# Shaping an antibody Fv against a ribonuclease P protein

The starting design is an antibody Fv modelled across a helix and the neighbouring strands of the ribonuclease P protein component from a Hydrogenedentes bacterium. All structures and binding outcomes here come from computation, with no measurements behind them.

Target: MSLLMAGQNAFPPCEHLTKRAEYLHVYEHGRKWVGRQFIFYLVRDEGVDRRFGVAVTRKVGNAVVRNRVKRYIREAYRHHRHRLDTGIVMVIVARPYAAQLTCAESHDAIGGLFESGGVLSE

Starting design: VH: DVQLVESGGGLVQPGGSRKLSCAASGFQYDFDSMHWVRQAPEMGLEWVAYIHVFADITYYGDTVKGRFTISRDNPKNTLFLQMTSLRSEDTAMYYCARKTNGYGGDPRIKYYWGQGTSVTVSS VL: NIMLTQSPSSLAVSAGERVTMSCKSTQSLKSKYLSKDALAWYQQKPGQSPKLLIYWASTRASGVPDRFTGSGSGTDFTLTINSVQPEDLAVYYCHQSLNLLTFGGGTKLEIK

Co-folded model of the target and the binder:
């Protein structure tokens, strides 16, 4: 795990999207961008702070592979968190090809999706 | 043009099984979530099931949970509904539907519906 | 489960009249993620598949005429047709997508 500046790179529990109904709600209402390795869902509203969910299904690989992919996605979120807008709810869904990416490649792909969604500030 | 064509309906006896198909064309099928919605004769609409682009992410309505299974074959652009333990109250027109979540720069939400396939559960 | 009750079950009006119909939910449909209500209205003309009219309680879907207006929040929602046209003959359904997905029972609109 990379140690980063406190608060700037946190993923506090209040930002976690945890319930199945919450994920369905985002799938139903969010805009999406589809990359080769990930699908990015975005719901944007001024009344919501920041929430982030990760979905990695069995099609991505075994438990070891899935946990690695989840870790890379969460690290990408932590890395960008200080530049992320408030008032957003996001979900990243890993596609099977995500299992083939290095950490750096995963971070780049997810950063590109955040840029495409217009959720990063300068 | 988006096209959704359901098939596999027909007459089936109570307790029986039936598998419905929905052939999709005119969009990137493996990028979109899909639904089944049904409508009993002269009745309202009832949501049946949802499947994400990944077949492992599924949701069901309470009246069909445990009896129906939604699935998809992305290489063949086909959505399925496997129905078992059928009852007379499952008699309905079954629609498949595609939802768009604002692809790229278009934020608008749209549903596209097929024309439906009729299932009649009767002895 | 969230239940939706629509009223009236049917109504008949003359072309050009203003129509309102109600959808009431057993729970607030306000999304804590959207600060919007997860309520939609669908139109189903005879022999046709349903068509989305309104989403997020008041946002018109693409290609929907201005005469269709959605309003309300929380548990009480209204669809208004400001000047009914003959082609508006249909059943209108409300639909919630806050927790799973459910439809109301429908309101049948007839033109005298």
């Amino acid at each position: 795990m990379s140690l980063l500046m406190a608060g700037q790179n946190a993923f506090p529990p209040c930002e976690h999207l945890t319930k199945r109904a919450e994920y369905l709600h985002v799938y139903e209402h969010g805009r999406k961008w589809v990359g080769r390795q990930f699908i990015f869902y975005l719901v944007r509203d001024e009344g919501v702070d920041r929430r982030f969910g990760v979905a990695v299904t069995r099609k991505v690989g075994n438990a070891v592979v899935r946990n690695r992919v989840k870790r890379y996605i969460r690290e990408a979120y932590r890395h960008h968190r200080h530049r992320l807008d408030t008032g957003i709810v996001m979900v990243i869904v890993a596609r099977p090809y995500a299992a083939q990416l290095t950490c750096a490649e995963s971070h780049d792909a997810i950063g590109g999706l955040f840029e495409s969604g217009g959720v990063l500030s300068e | 043009d988006v096209q959704l064509v359901e098939s596999g309906g027909g007459l089936v006896q109570p307790g029986g099984s039936r598998k419905l198909s929905c052939a999709a064309s005119g969009f990137q099928y493996d990028f979109d979530s899909m639904h089944w919605v049904r409508q009993a004769p002269e009745m309202g609409l009832e949501w049946v099931a949802y499947i994400h682009v990944f077949a492992d992410i599924t949701y069901y309505g309470d009246t069909v949970k445990g009896r129906f299974t939604i699935s998809r074959d992305n290489p063949k652009n086909t959505l399925f509904l496997q129905m078992t333990s059928l009852r007379s109250e499952d008699t309905a027109m079954y629609y498949c539907a595609r939802k768009t979540n604002g692809y790229g720069g278009d934020p608008r939400i749209k549903y596209y519906w097929g024309q439906g396939t009729s299932v009649t559960v009767s002895s | 489960n969230i239940m939706l009750t629509q009223s009236p079950s049917s109504l008949a009006v003359s072309a050009g009249e203003r129509v309102t119909m109600s959808c009431k939910s057993t729970q607030s449909l306000k999304s804590k993620y959207l600060s919007k209500d997860a309520l939609a209205w669908y139109q189903q003309k005879p022999g046709q598949s349903p068509k989305l009219l309104i989403y997020w309680a008041s946002t018109r879907a693409s290609g929907v005429p201005d005469r269709f207006t959605g309003s309300g929040s929380g548990t009480d929602f209204t669809l208004t047709i400001n000047s009914v046209q003959p082609e508006d003959l249909a059943v209108y359904y409300c639909h919630q997508s806050l927790n799973l997905l459910t439809f109301g029972g429908g309101t049948k609109l007839e033109i005298k």

Binder residues carry HC (heavy chain) or LC (light chain), and unprefixed residues belong to the target. Numbering runs sequentially along each chain, without an antibody numbering scheme.

HC CDR2 lies against Arg20, Leu24 and Tyr27 on the helix and reaches Tyr41 and Val93 on the strands. HC CDR1 and CDR3 cover Glu28 and the stretch through Val34. The light chain meets Glu22, His25 and His29, with its CDR1 extending to the Asp45 loop.

## The light-chain loops and their heavy-chain neighbours

Step 1 pairs HC G102S with LC S35D. HC Gly102 only grazes Arg31 and Lys32, while LC Ser35 hydrogen-bonds to Asp45. Computed binding goes down relative to the start, and no reliable pose emerges. An aspartate beside Asp45 could be repelled, although the lost glycine may also matter.

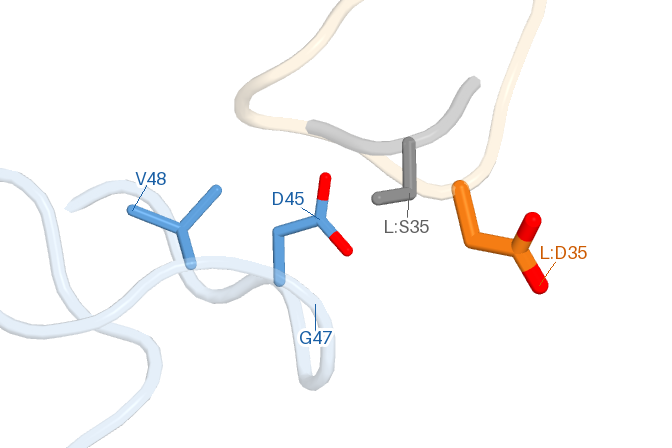
LC S35D beside target Asp45, Gly47 and Val48, with the old side chain gray, the new one orange and target residues blue. Throughout, dashed lines are the polar contacts of just the one model drawn; the text counts only contacts that most of the models share.

Step 2 makes LC N99K alone, replacing an asparagine that just brushes Ala21. The variant is a far poorer predicted binder and cannot be placed with confidence. So slight a contact does not explain the loss, though a positive charge might be unwelcome near the Arg20 end of the helix.

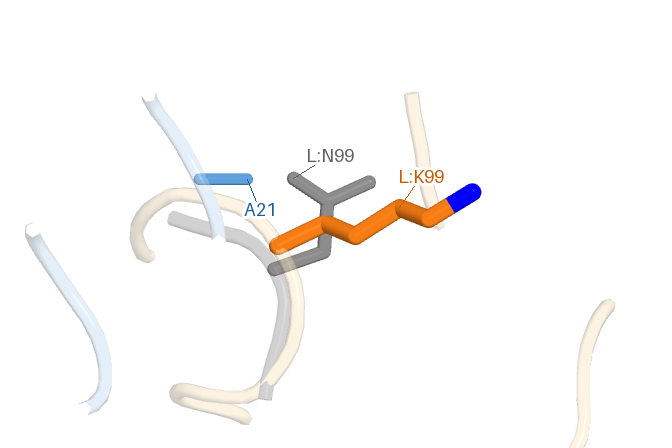
LC N99K next to target Ala21.

Step 3 combines HC Y50T, HC Y59P, HC G105T and LC S35R. HC Tyr50 rests on Leu24 and Tyr27, and HC Tyr59 lies against Arg20 and Leu24 while hydrogen-bonding to the Arg20 backbone. HC Gly105 skims Arg31, and LC Ser35 bonds to Asp45. The set is predicted to be deleterious. There is no dependable pose, but stripping two aromatic rings from the helix is a plausible cause.

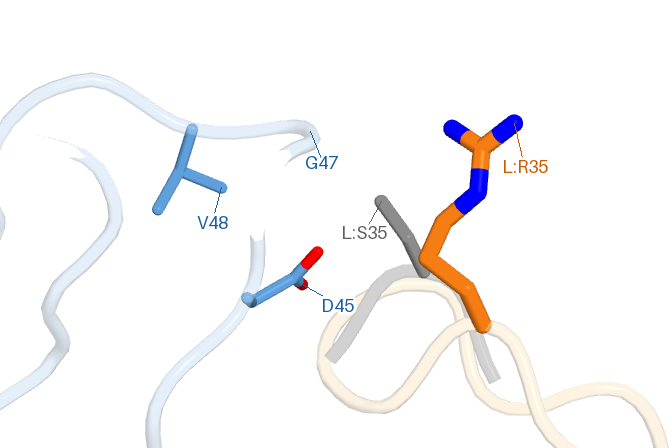
LC S35R with target Asp45, Gly47 and Val48.

Step 4 brings HC Y59L, HC K99H, LC L34Y and LC S35H. Besides the HC Tyr59 and LC Ser35 contacts just described, this involves the salt bridge from HC Lys99 to Glu28 and the packing of LC Leu34 against His29 and Val43. Computed binding drops sharply, leaving the pose uncertain. A mostly neutral histidine probably replaces the lysine's charge poorly, but any of the four could contribute.

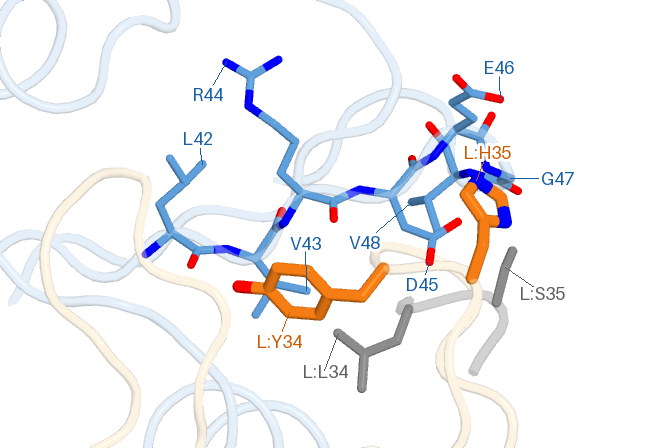
LC L34Y and LC S35H, laid onto the earlier design's pose, near target Val43, Asp45 and Gly47.

Step 5, still working from the starting design, is LC Y33I. The tyrosine lies among Leu17, Glu22, His25, Arg51 and Val89, with hydrogen bonds to Glu22 and Arg51. Computed binding goes up, making this the best design so far. Isoleucine keeps the packing with Glu22, His25 and Val89, and LC Ser35 now also meets Gly47. The smaller side chain may let the loop settle well enough to outweigh the lost hydrogen bonds. A residue with many contacts can still be worth replacing.

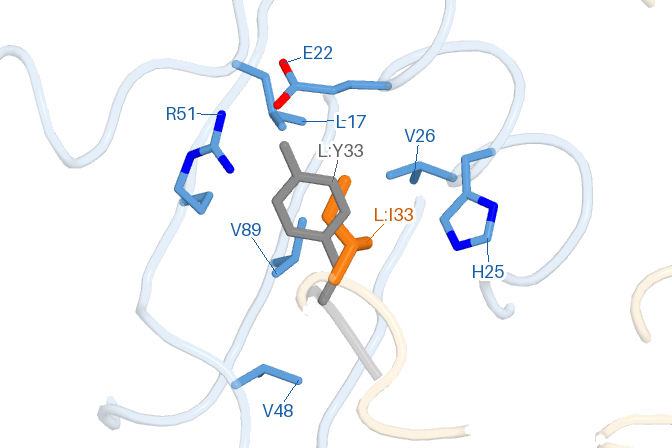
LC Y33I among target Leu17, Glu22, His25, Arg51 and Val89.

Step 6 adds HC D32Y, HC H35K, LC L34A and LC S35K to that design. HC Asp32 is in marginal contact with Lys32, and HC His35 hydrogen-bonds to Glu28. LC Leu34 sits on His29 and Val43, while LC Ser35 engages Asp45 and Gly47. The result is a much poorer predicted binder with no trustworthy pose. Alanine presumably gives up packing, and the long lysines may not fit despite the acidic residues nearby.

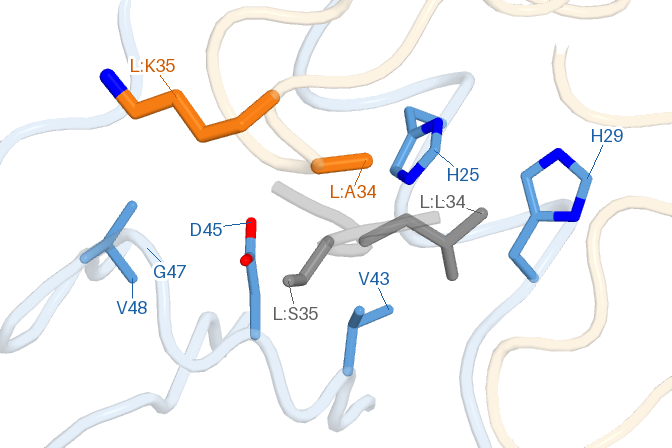
LC L34A and LC S35K with target His29, Val43 and Asp45.

## HC CDR2 and the target helix

Step 7 couples HC Y59I with LC A38H. At this point HC Tyr59 lies along Arg20, Leu24 and Tyr27, hydrogen-bonding to the backbone of the first two. LC Ala38 hardly reaches His25 and His29. The pair is predicted to be strongly deleterious, and its placement is unreliable. Isoleucine lacks tyrosine's ring and hydroxyl, which may account for this, though the added histidine cannot be excluded.

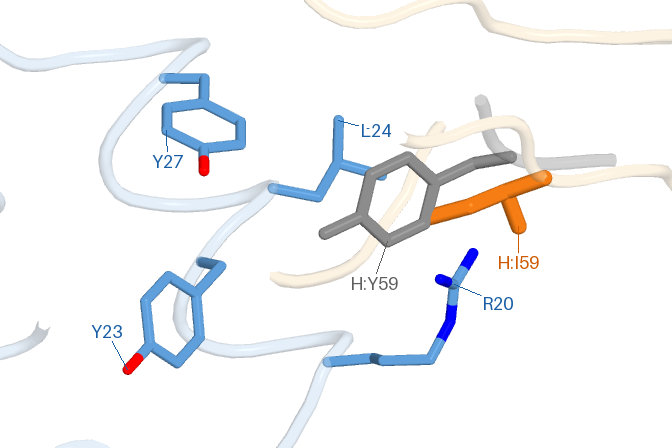
HC Y59I, laid onto the earlier design's pose, beside target Arg20, Leu24 and Tyr27.

Step 8 introduces HC V53D and LC L98Y. The valine contacts Ile39, and the leucine lightly touches His25. This is a better predicted binder, so both substitutions are carried forward. HC Asp53 forms a salt bridge with Lys32, and the backbone of LC Tyr98 hydrogen-bonds to His25, while HC Tyr59 loses its bond to the Leu24 backbone. Either new polar contact could underlie the gain.

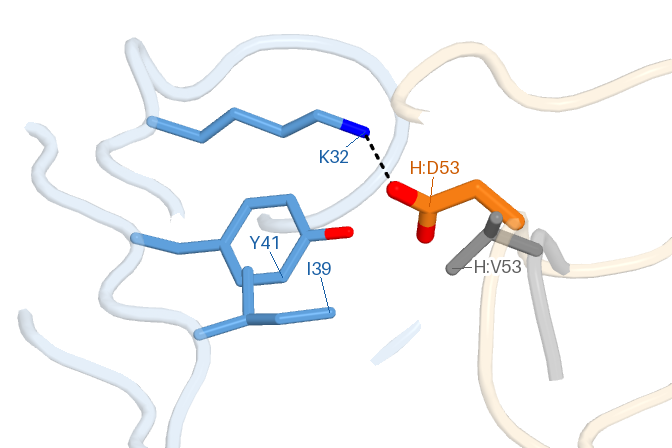
HC V53D near target Lys32, Ile39 and Tyr41.

Step 9 tries HC Y59E with HC G102Q. HC Tyr59 still covers Arg20, Leu24 and Tyr27, and HC Gly102 now shares a backbone-to-backbone hydrogen bond with Lys32. Computed binding falls steeply, without a clear pose. Glutamate might seem a match for Arg20, but it offers little surface for packing. Glutamine could also disturb a loop shape that glycine allows.

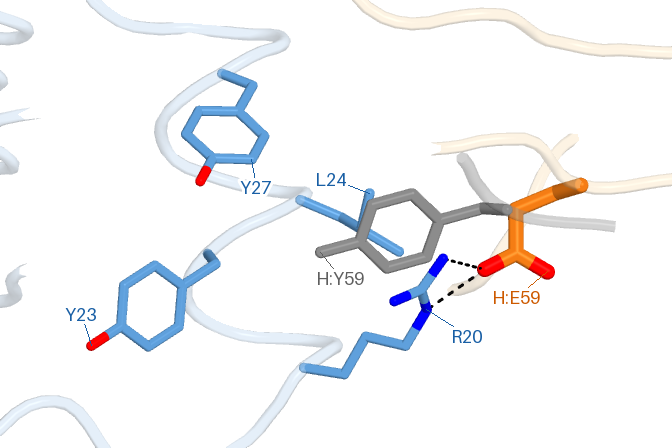
HC Y59E with target Arg20, Leu24 and Tyr27.

Step 10 consists of HC H52R and LC L34H. HC His52 nestles against Tyr27, Tyr41 and Val93 and hydrogen-bonds to Tyr41. LC Leu34 touches His25, His29 and Val43. Together the substitutions give a far poorer predicted binder whose contacts cannot be read reliably. Arginine may be too long for these surroundings, or histidine too polar for the patch at Val43.

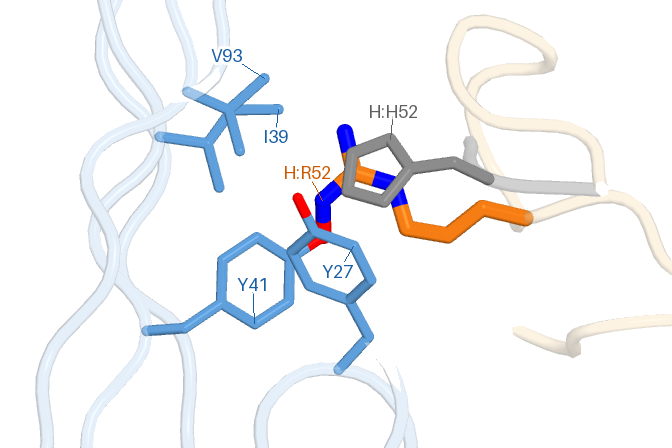
HC H52R among target Tyr27, Ile39, Tyr41 and Val93.

Step 11 is the single substitution HC I57H, at an isoleucine resting on Tyr27 and Thr57. Computed binding goes down by a wide margin. The histidine lies against Arg20 instead. HC Asp32 gains a salt bridge to Lys32, but HC His35 loses its bond to Glu28, HC Tyr50 leaves Tyr27, and HC His52 leaves Val93. The change seems to unsettle the surrounding heavy-chain contacts with too little in return.

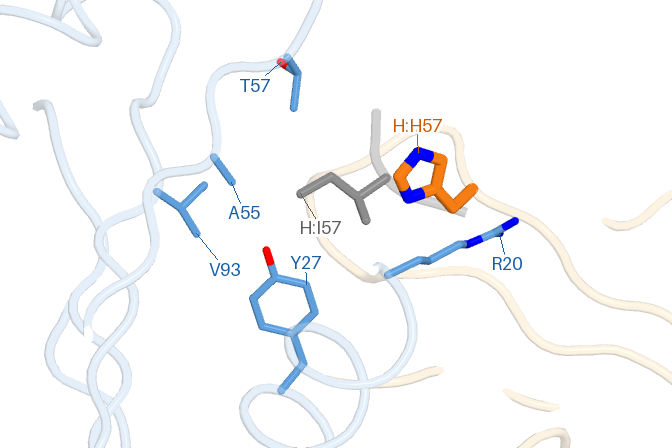
HC I57H with target Arg20, Tyr27 and Thr57.

Step 12 makes HC Y59K alone, replacing the tyrosine that spans Arg20, Leu24 and Tyr27 and bonds to the Arg20 backbone. It is predicted to be highly deleterious, and no convincing pose is found. Repulsion from Arg20 may contribute. However, variants carrying proline, leucine, isoleucine or glutamate here also lost ground, albeit alongside other substitutions, so the missing tyrosine is the simplest shared explanation.

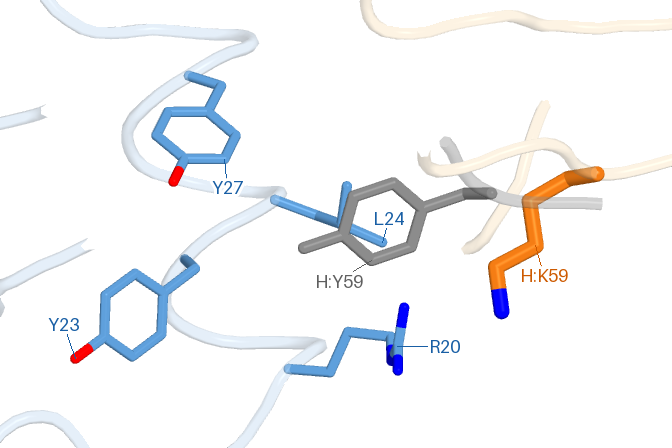
HC Y59K beside target Arg20, Leu24 and Tyr27.

## LC CDR1 and HC CDR2 on either side of the helix

Step 13 groups HC H52R, HC G105Y, LC S35N and LC A38L. HC His52 contacts Tyr27, Tyr41 and Val93, and LC Ser35 rests against Asp45 and Gly47. HC Gly105 and LC Ala38 only graze Arg31 and His29, respectively. Computed binding is much lower, and the pose is unresolved. All four residues grow, so crowding is possible, but no single cause can be picked out.

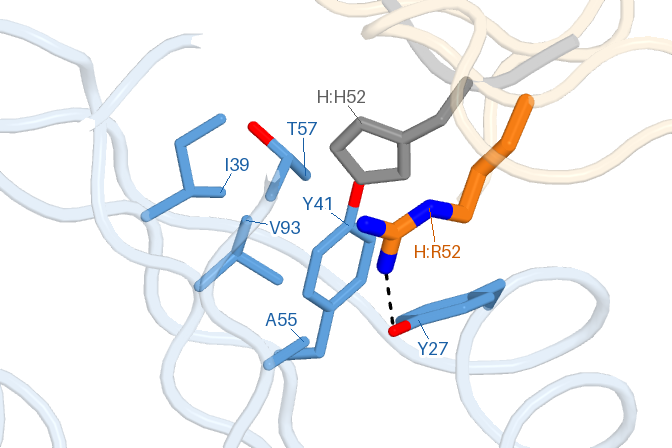
HC H52R with target Tyr27, Tyr41, Thr57 and Val93.

Step 14 makes LC L34V, LC S35N and LC L101H. LC Leu34 lies on His25, His29 and Val43, LC Ser35 adjoins Asp45 and Gly47, and LC Leu101 by now has no consistent target contact. The trio is predicted to be beneficial and joins the best design so far.

LC Val34 keeps the leucine's partners and adds Val26, LC Asn35 hydrogen-bonds to Asp45, and LC His101 makes no steady contact. Elsewhere, HC Phe31 gains packing with Arg95, HC Asp32 a salt bridge to Lys32, and HC Tyr59 a hydrogen bond to Arg20. HC His35 loses its bond to Glu28, and HC Tyr50 comes off Leu24 and Tyr27. A closer fit of LC CDR1 may have shifted the whole Fv, though the three substitutions cannot be separated.

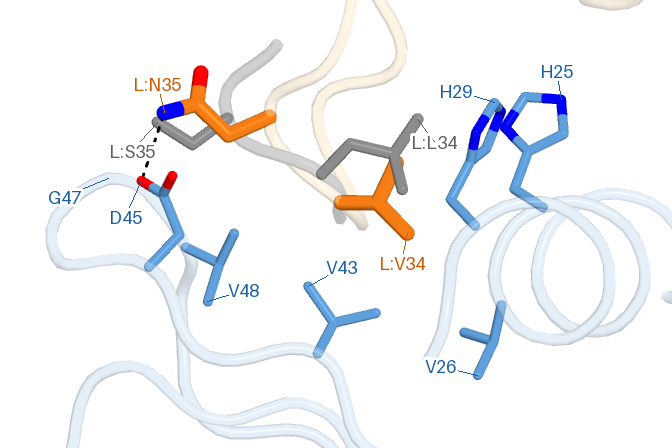
LC L34V and LC S35N near target Val26, His29, Val43 and Asp45.

Step 15 combines HC H52R, HC F54I, HC I57D and LC A38L. In the current pose, HC His52 touches Tyr27, HC Phe54 touches Tyr27 and Val93, and HC Ile57 lies against Arg20 and Leu24. LC Ala38 scarcely reaches His29. Computed binding goes up, and all four are kept.

HC Arg52 stays on Tyr27, HC Ile54 covers Ile39 and Val93, HC Asp57 forms a salt bridge with Arg20, and LC Leu38 fits against His25 and His29. Hydrogen bonds appear from HC Tyr50 to Glu28 and from LC Ser97 to His29. In exchange, HC Tyr111 loses its bond to Glu28, LC Ile33 leaves Leu17, and LC Val34 leaves Val26. The new charge pair and aliphatic packing plausibly outweigh those losses. HC H52R and LC A38L also appeared in much poorer predicted binders, so their effects may depend on, or be masked by, the accompanying substitutions.

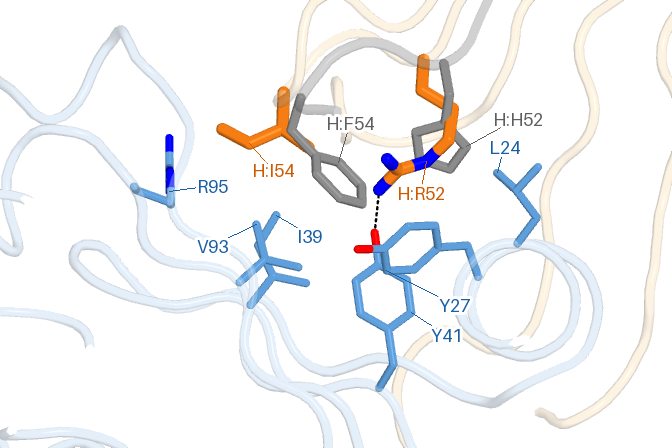
HC F54I and HC H52R with target Tyr27, Ile39, Tyr41 and Val93.

## The interface as a whole

The design from step 15 is the best overall, a far better predicted binder than the start, with a confidently modelled interface. It carries H52R, V53D, F54I and I57D on the HC, and Y33I, L34V, S35N, A38L, L98Y and L101H on the LC.

Final design: VH: DVQLVESGGGLVQPGGSRKLSCAASGFQYDFDSMHWVRQAPEMGLEWVAYIRDIADDTYYGDTVKGRFTISRDNPKNTLFLQMTSLRSEDTAMYYCARKTNGYGGDPRIKYYWGQGTSVTVSS VL: NIMLTQSPSSLAVSAGERVTMSCKSTQSLKSKIVNKDLLAWYQQKPGQSPKLLIYWASTRASGVPDRFTGSGSGTDFTLTINSVQPEDLAVYYCHQSYNLHTFGGGTKLEIK

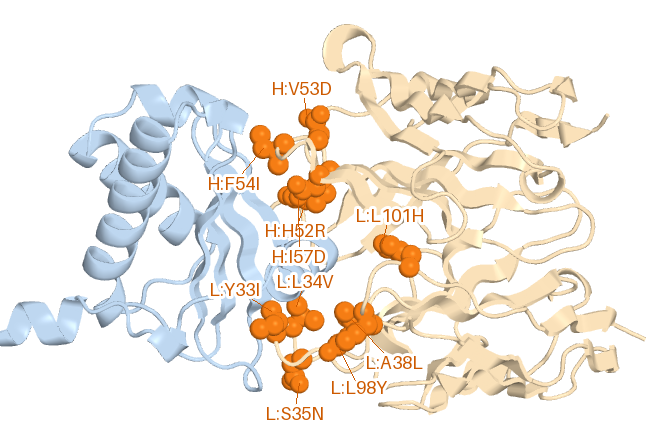
The whole final complex, with the target pale blue, the binder pale orange and side chains that differ from the start as orange spheres.

The predictions favor a binder that holds the target helix with both chains. The best-supported requirement is tyrosine at HC 59, against Arg20 and Leu24. Around it, the favored design places aspartates at HC 57, HC 56 and HC 32, opposite Arg20, Lys59 and Lys32, and hydrophobic side chains at HC 31 and HC 54 over Val34, Ile39 and Val93. The earlier salt bridge from HC Asp53 does not persist. HC CDR3 hydrogen-bonds along Tyr27 to Lys32, partly through the backbones of HC Gly102 and HC Gly104.

On the light chain, the predictions favor aliphatic side chains at LC 33, LC 34 and LC 38, around Glu22, His25, His29 and Val43, although only the isoleucine at LC 33 was shown to help by itself. A small, neutral hydrogen-bonding residue at LC 35 appears to suit Asp45.

They argue against replacing HC Tyr59, and against histidine at HC 57 or lysine at LC 99. Charged residues at LC 35, rings or alanine at LC 34, and replacements for HC Gly102 also look unfavorable, but that evidence comes only from combined substitutions.